# Nanobody substitutions at the surface of a Cytophagales IspD

The target was 4-diphosphocytidyl-2C-methyl-D-erythritol synthase (IspD) from Cytophagales, an enzyme of isoprenoid precursor biosynthesis. The binding site comprised an exposed strand with neighboring helices and loops.

Target sequence: MKVCALLLAAGASSRLGRPKQLLEKEGRSLLQLSIETALVAELDPVFVVLGAREAEIRAQIRQQPVQLIYNPDWQEGIGSSIREGIKHIMEAGSYSAVVIMLCDQLLISAAHLQSLVKAYQQQQIPVVATSYQDQAGVPALFDQSFFPHLKQLSGDTGARKLISQHRDKVQLIQYEAAGVDIDTAEDALRAGLT

Starting nanobody sequence: QVQLVESGGGLVQAGGSLRLSCAASGFTVSSNRMYWYRQAPGKEREWVAAINAKYDRTEYADSVKGRFTISRDNAKNTVYLQMNSLKPEDTAVYYCYVIINGRYWGQGTQVTVSA

Predicted complex (target, then binder):
Amino acid sequence: MKVCALLLAAGASSRLGRPKQLLEKEGRSLLQLSIETALVAELDPVFVVLGAREAEIRAQIRQQPVQLIYNPDWQEGIGSSIREGIKHIMEAGSYSAVVIMLCDQLLISAAHLQSLVKAYQQQQIPVVATSYQDQAGVPALFDQSFFPHLKQLSGDTGARKLISQHRDKVQLIQYEAAGVDIDTAEDALRAGLT
Amino acid sequence: QVQLVESGGGLVQAGGSLRLSCAASGFTVSSNRMYWYRQAPGKEREWVAAINAKYDRTEYADSVKGRFTISRDNAKNTVYLQMNSLKPEDTAVYYCYVIINGRYWGQGTQVTVSA
């Protein structure tokens, strides 16, 4: 059973004024830390979707053991990045499931990602989502049966909407730290990022 | 069955050129990021170059930038490393590498650059 990761890193970070993917904590960028978390969780390969400022971001991770996906439609919104990511995953190999994750959720642990995979393996339910603040969202595991749904995403429609539309097929794992994300300069300062 | 087979290594004088080939089977090179690594005697294996899927954006280690070019031929399912202006410090076993449903290395091909 092969479970890969789709790491979404295509956004422009307009409010931050520089790519959030490159913000650093203790000498490692958010994107580097997210890749490592996925790899420690034994999600392999890690597929990274780039868009805004892709050449700059790509240069920082150029030798890391990941697959790179460029989404030329990144300005359309996060749905387009998921669509392009899933198309590439389906072309690259045969995978049982994907864990969709963001690079700005600094507090996501490898143990949490592993819990999504374990629940999937044990319950045979096609979606395992993270629950926080009475919401369900990413990181979320989707079985290959959901790849057609993910490929249809566009614009700003993300994985959360798909999760809510299919709640009868979703298992939730509670993880409140998933609610902490980096979106503004204040967030970055508060988290000790530079 | 994913398999990578390198060829094209050999002995060459400094300043010379070689082209390495990596024939792939069991997957499509056009759909996967491909790498070249090398390992000199007594040293750790080091990254040399990468080529991305679908768009021809390439990355190089600083030590080879401007001298080496990675490319691919999708019809032959093959990745190349063109090595120009070779130096004795380029002497190493060169490996092709891919990550798909696992991590796959070729057997390697020896490149020896004499002074």

Numbering is sequential along each chain, not an antibody scheme, and all substitutions were in the nanobody. Structures and binding changes were computed, not measured in the laboratory. Each variant was built on and compared with the working design, the best one up to that point.

## CDR2 and CDR3 at the edges of the site

R57I + I100S + N101F was predicted to be neutral for affinity. In CDR2, I57 still touched target R58 but gave up the salt bridge to target E54. In CDR3, S100 lost a backbone hydrogen bond to target Y95, while F101 lay against target K2, G93 and S94. Gains and losses may have offset one another.

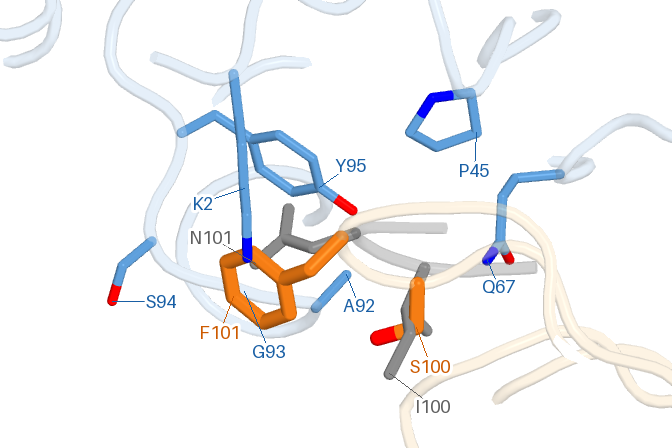
N101F and I100S near target K2, S94 and Y95, with old side chains gray, new ones orange and target residues blue. Each close-up shows one of several predicted models, with close polar atoms joined by dashes; some don't hold up in repeat predictions, and the text doesn't count them.

The N52S variant was assessed as detrimental to predicted binding. N52, in CDR2, had rested against target L68, and the variant could not be placed reliably on the target. Serine may have been too small to maintain that contact.

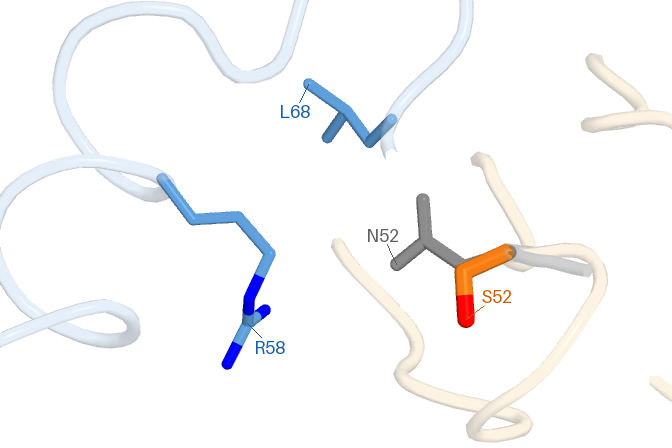
N52S overlaid on the earlier pose, with target R58 and L68.

## The central strand and its surroundings

With R33Y included, the binder was expected to underperform the working design. R33, in CDR1, had lain along target Q67 and L68 and hydrogen-bonded to the backbone of target R62. No dependable pose emerged with tyrosine, whose rigid ring probably could not reproduce arginine's flexible reach.

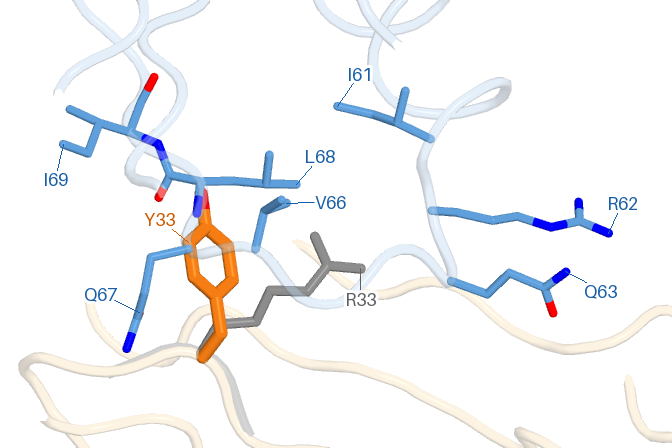
R33Y overlaid on the earlier pose, with target R62, Q67 and L68.

When the binder took on Y55E, its modelled engagement was impaired and its placement became uncertain. The CDR2 tyrosine had packed against target Y70. Glutamate removed that aromatic contact and may have brought an unfavorable charge near target E54.

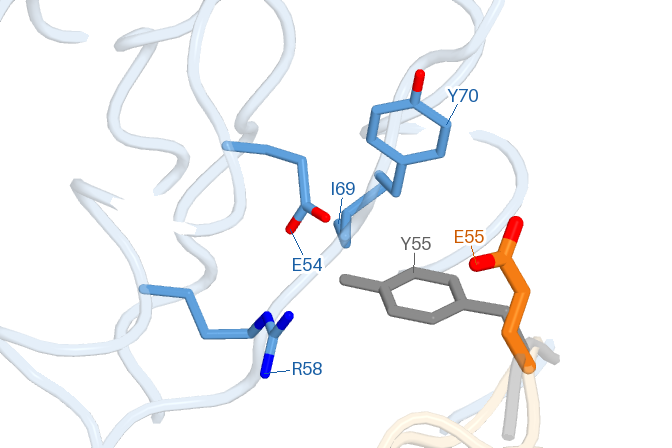
Y55E overlaid on the earlier pose, with target E54, I69 and Y70.

R33Q + I100Y + R103N reduced predicted affinity. It altered residues that had hydrogen-bonded to target R62 and Q67 (R33) and Y95 (I100), and removed the salt bridge from R103 in CDR3 to target D44. Without a trustworthy pose, the loss could not be apportioned.

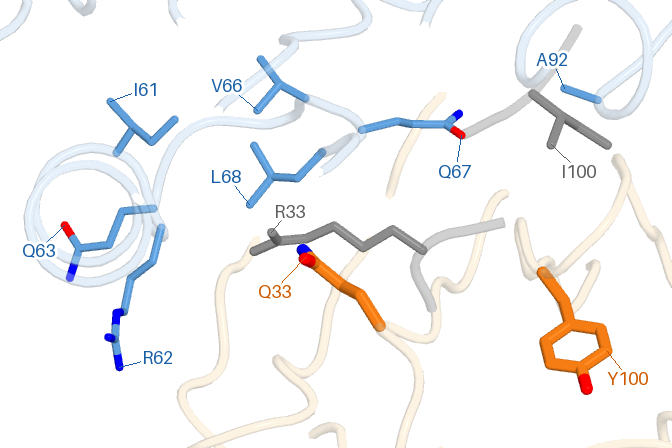
R33Q and I100Y with target R62, Q67, L68 and A92.

## CDR1 and the helix bearing target H88

The S31F variant proved strongly beneficial in the predictions and became the working design. Serine had only grazed target H88, E91 and A92. Phenylalanine packed against target E91, and its backbone hydrogen-bonded to target H88. The larger side chain probably seated CDR1 more firmly on this helix.

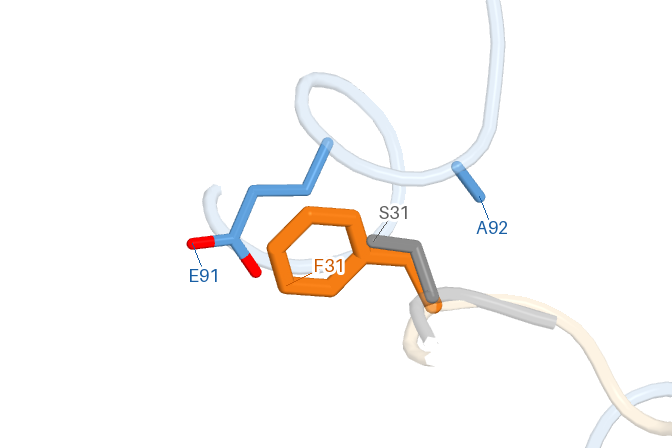
S31F beside target E91 and A92.

Carrying F31L + Y55F + N101G, the binder was expected to fall behind the working design. L31 kept the helix contacts and F55 still met target Y70, but G101 lost its packing on target K2, and binder N32 no longer rested on target A92. These losses may have mattered, although no substitution was isolated.

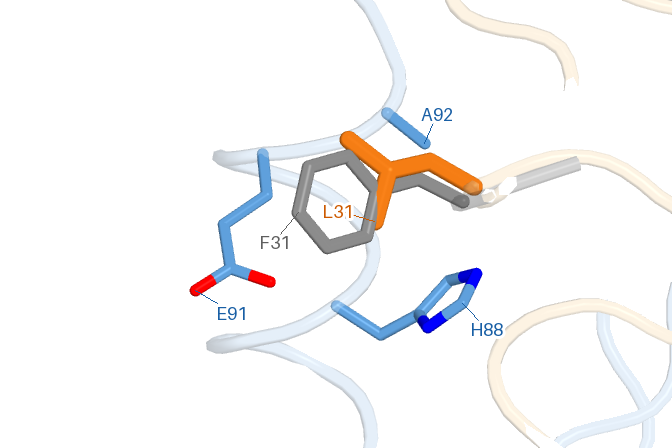
F31L beside target H88, E91 and A92.

## The strand and adjoining loops

With I99V, modelled engagement was preserved, and the working design stayed unchanged. Like isoleucine, valine at this CDR3 position packed against target P45 and P65 and made a backbone hydrogen bond to target Q67. The smaller branched side chain apparently sufficed to cover the prolines.

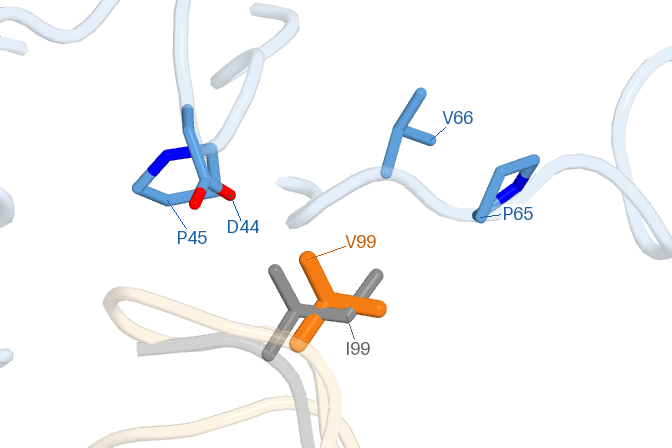
I99V beside target P45 and P65.

The R33Q substitution sharply reduced predicted affinity. In the working design, arginine hydrogen-bonded to the backbone of target R62, Q64 and V66. Glutamine bonded to target V66, Q67 and L68 but no longer reached R62 or Q64, and binder Y35 also lost its bond to target Q64. Glutamine was probably too short to secure this loop.

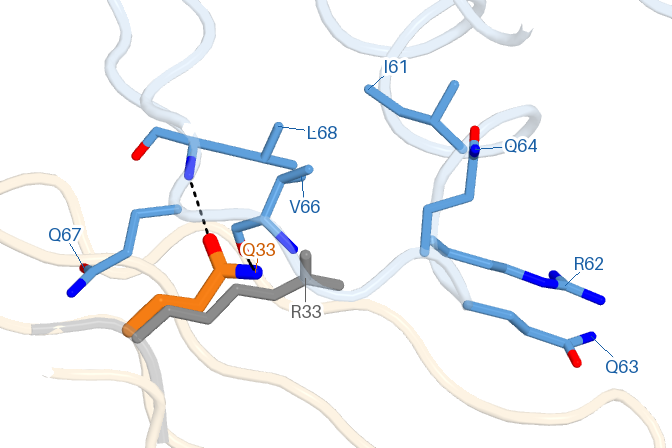
R33Q with target R62, Q64, V66 and L68.

## CDR2 and the neighboring loops

The R57H variant was judged inconsequential for predicted binding. Histidine replaced the salt bridge to target E54 with a hydrogen bond and kept contact with target R58. Losing the attraction to E54 may have been balanced by relief of repulsion from R58.

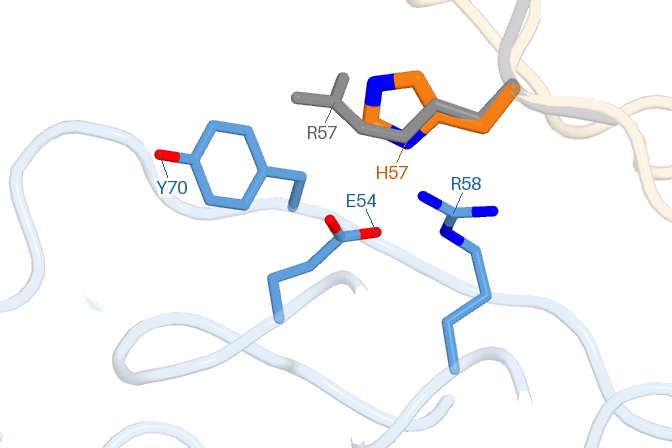
R57H with target E54, R58 and Y70.

With F31Y + A53V + Y55I included, the binder was expected to trail the working design badly, and its position was unresolved. The substitutions added a hydroxyl to the ring beside target E91, enlarged a CDR2 residue near target H88 and removed the ring against target Y70. Any of these could have disturbed the fit.

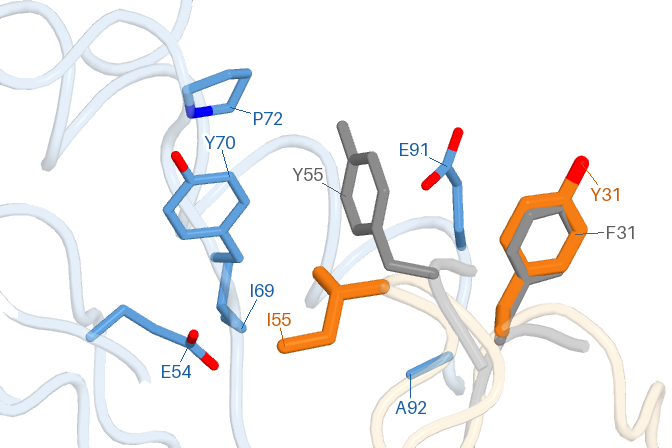
F31Y and Y55I overlaid on the earlier pose, with target Y70, E91 and A92.

On taking F31L + I100E + N101G, the binder showed severely impaired modelled engagement and no reliable pose. F31L and N101G had already appeared together in an unfavorable variant. Here they were joined by a charge at the position whose backbone had bonded to target Y95, a possible further penalty.

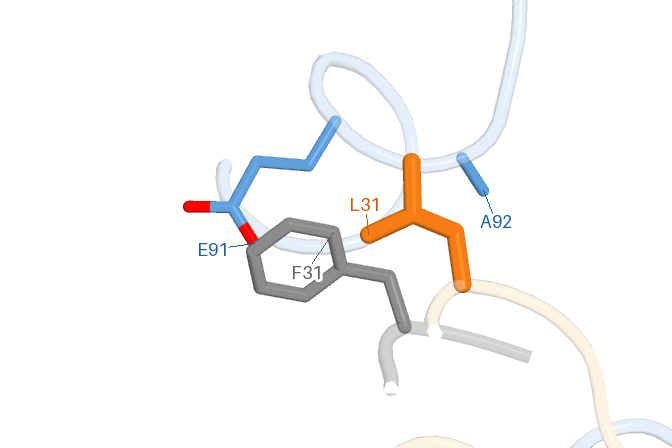
F31L with target E91 and A92.

A53Q + R57N + R103K greatly lowered predicted affinity. Q53 gained a hydrogen bond to the backbone of target L68, but N57 lost contact with target E54 and Y70, and binder F31 lost its bond to target H88. Position 103 made little contact before or after. The larger residue at 53 may have displaced CDR1.

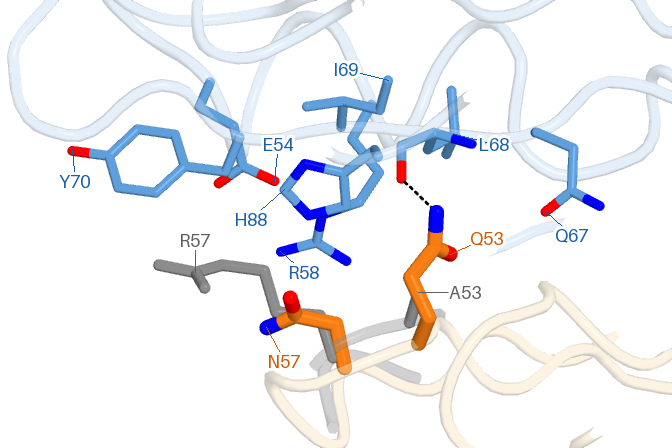
R57N and A53Q with target E54, R58, L68 and H88.

The F31L + N52F + R57I variant was rated highly detrimental to predicted binding and yielded no credible pose. It removed the ring beside target E91 and the salt bridge to target E54. Because R57I had been tolerated in another combination, crowding by F52 near target L68 was a plausible but unproven cause.

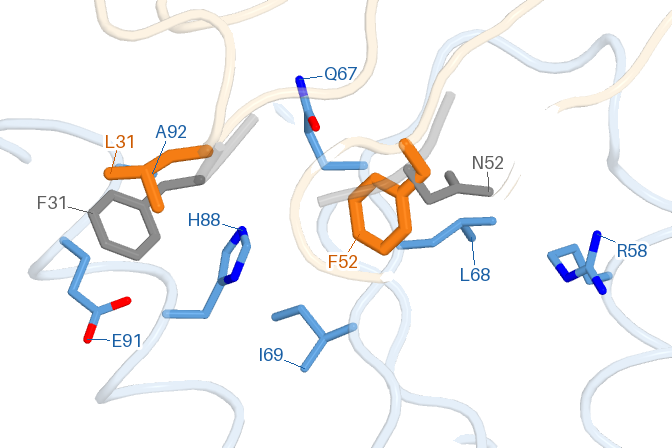
F31L and N52F with target R58, L68, E91 and A92.

With N52T, the binder was expected to track the working design closely. Threonine retained the contact with target L68, although binder R57 lost its packing on target E54. Its additional methyl group may explain why it was tolerated where serine had not been.

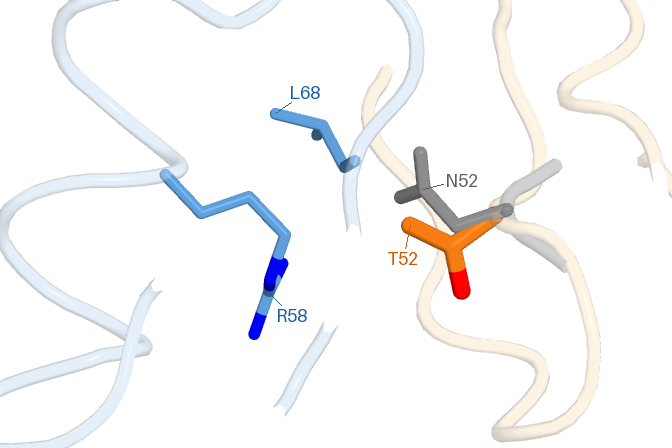
N52T beside target R58 and L68.

## The region around target R58 and R62

When R33Y was introduced into the design containing F31, modelled engagement was heavily impaired. Arginine's hydrogen bonds to the backbone of target R62, Q64 and V66 gave way to an uncertain pose. The added helix contact apparently could not compensate for losing this arginine.

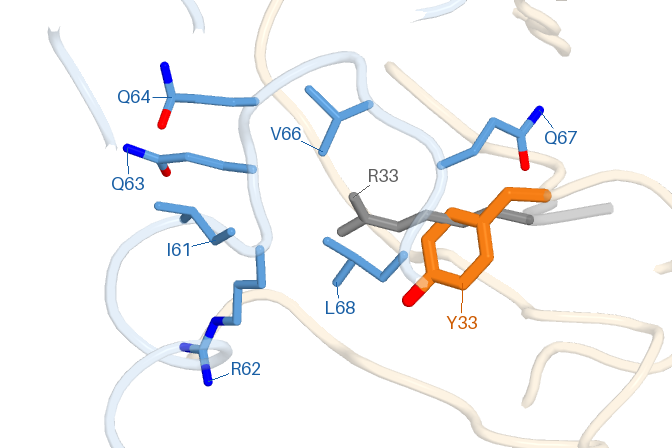
R33Y overlaid on the earlier pose, with target R62, Q64 and V66.

Y35H + T58W + N101Q enhanced predicted affinity, and all three were carried forward. H35 gave up tyrosine's hydrogen bonds to target Q64 and V66, while binder W58, like threonine, scarcely met the target. Q101 exchanged contact with target K2 for packing on Y95 and a hydrogen bond to the S94 backbone. Elsewhere, binder N52 hydrogen-bonded to the target L68 backbone, and binder Y55 gained contacts with target I69 and E84. The benefit may have reflected this resettling and could not be assigned to one substitution.

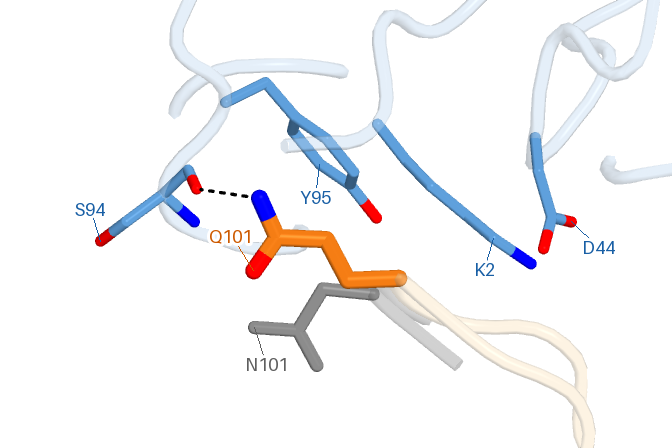
N101Q with target K2, D44, S94 and Y95.

The N52D variant was found beneficial to predicted binding and was retained. Aspartate traded the hydrogen bond to target L68 for a salt bridge with target R58. Charge pairing from a side chain of similar size apparently outweighed the losses: binder R33 now lay near the like-charged target R58 and gave up its bonds to target Q64 and V66, and binder Q101 lost its bond to target S94.

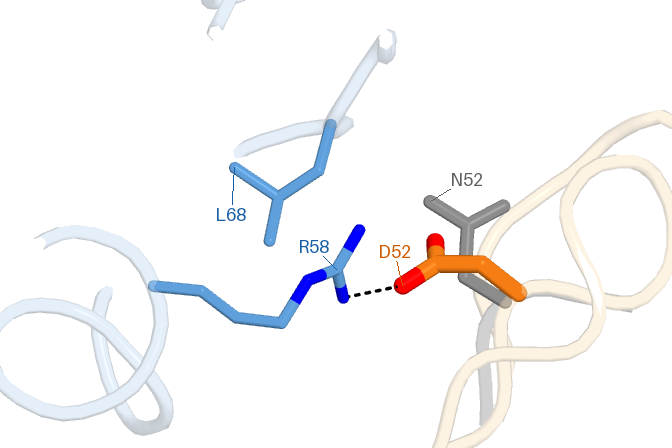
N52D beside target R58 and L68.

## What the predictions favored

The best design carried S31F + Y35H + N52D + T58W + N101Q. It had a confidently modelled interface and was predicted to bind far better than the starting nanobody.

Final nanobody sequence: QVQLVESGGGLVQAGGSLRLSCAASGFTVSFNRMHWYRQAPGKEREWVAAIDAKYDRWEYADSVKGRFTISRDNAKNTVYLQMNSLKPEDTAVYYCYVIIQGRYWGQGTQVTVSA

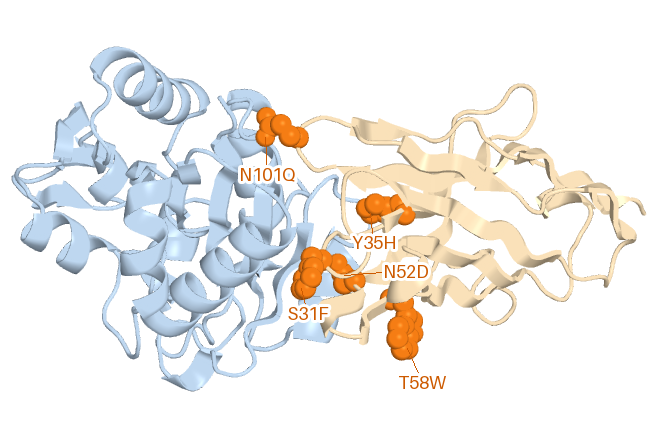
The final complex, with the target pale blue, the binder pale orange and side chains differing from the start as orange spheres.

The predictions favored a binder held to the target's strand by backbone hydrogen bonds from positions 33 and 99 to target Q67. Position 33 called for arginine, long enough to reach the target R62 backbone, while isoleucine or valine at 99 covered target P45 and P65. Phenylalanine suited position 31 against target E91 and A92, and tyrosine suited position 55, where it ultimately packed on target I69 and Y70 and hydrogen-bonded to E84 and H88.

Complementary charges surrounded these contacts. Aspartate at 52 and binder E59 paired with target R58, binder D62 with target R62, and binder K54 with target E84 and E91, although only position 52 was tested among these. Position 57 tolerated histidine, and the values of H35, W58 and Q101 remained unseparated.

The predictions argued against glutamine or tyrosine at 33, serine at 52 and glutamate at 55. Larger residues at 53, phenylalanine at 52, replacements for F31 and glycine at 101 were also suspect, but only as members of unfavorable combinations.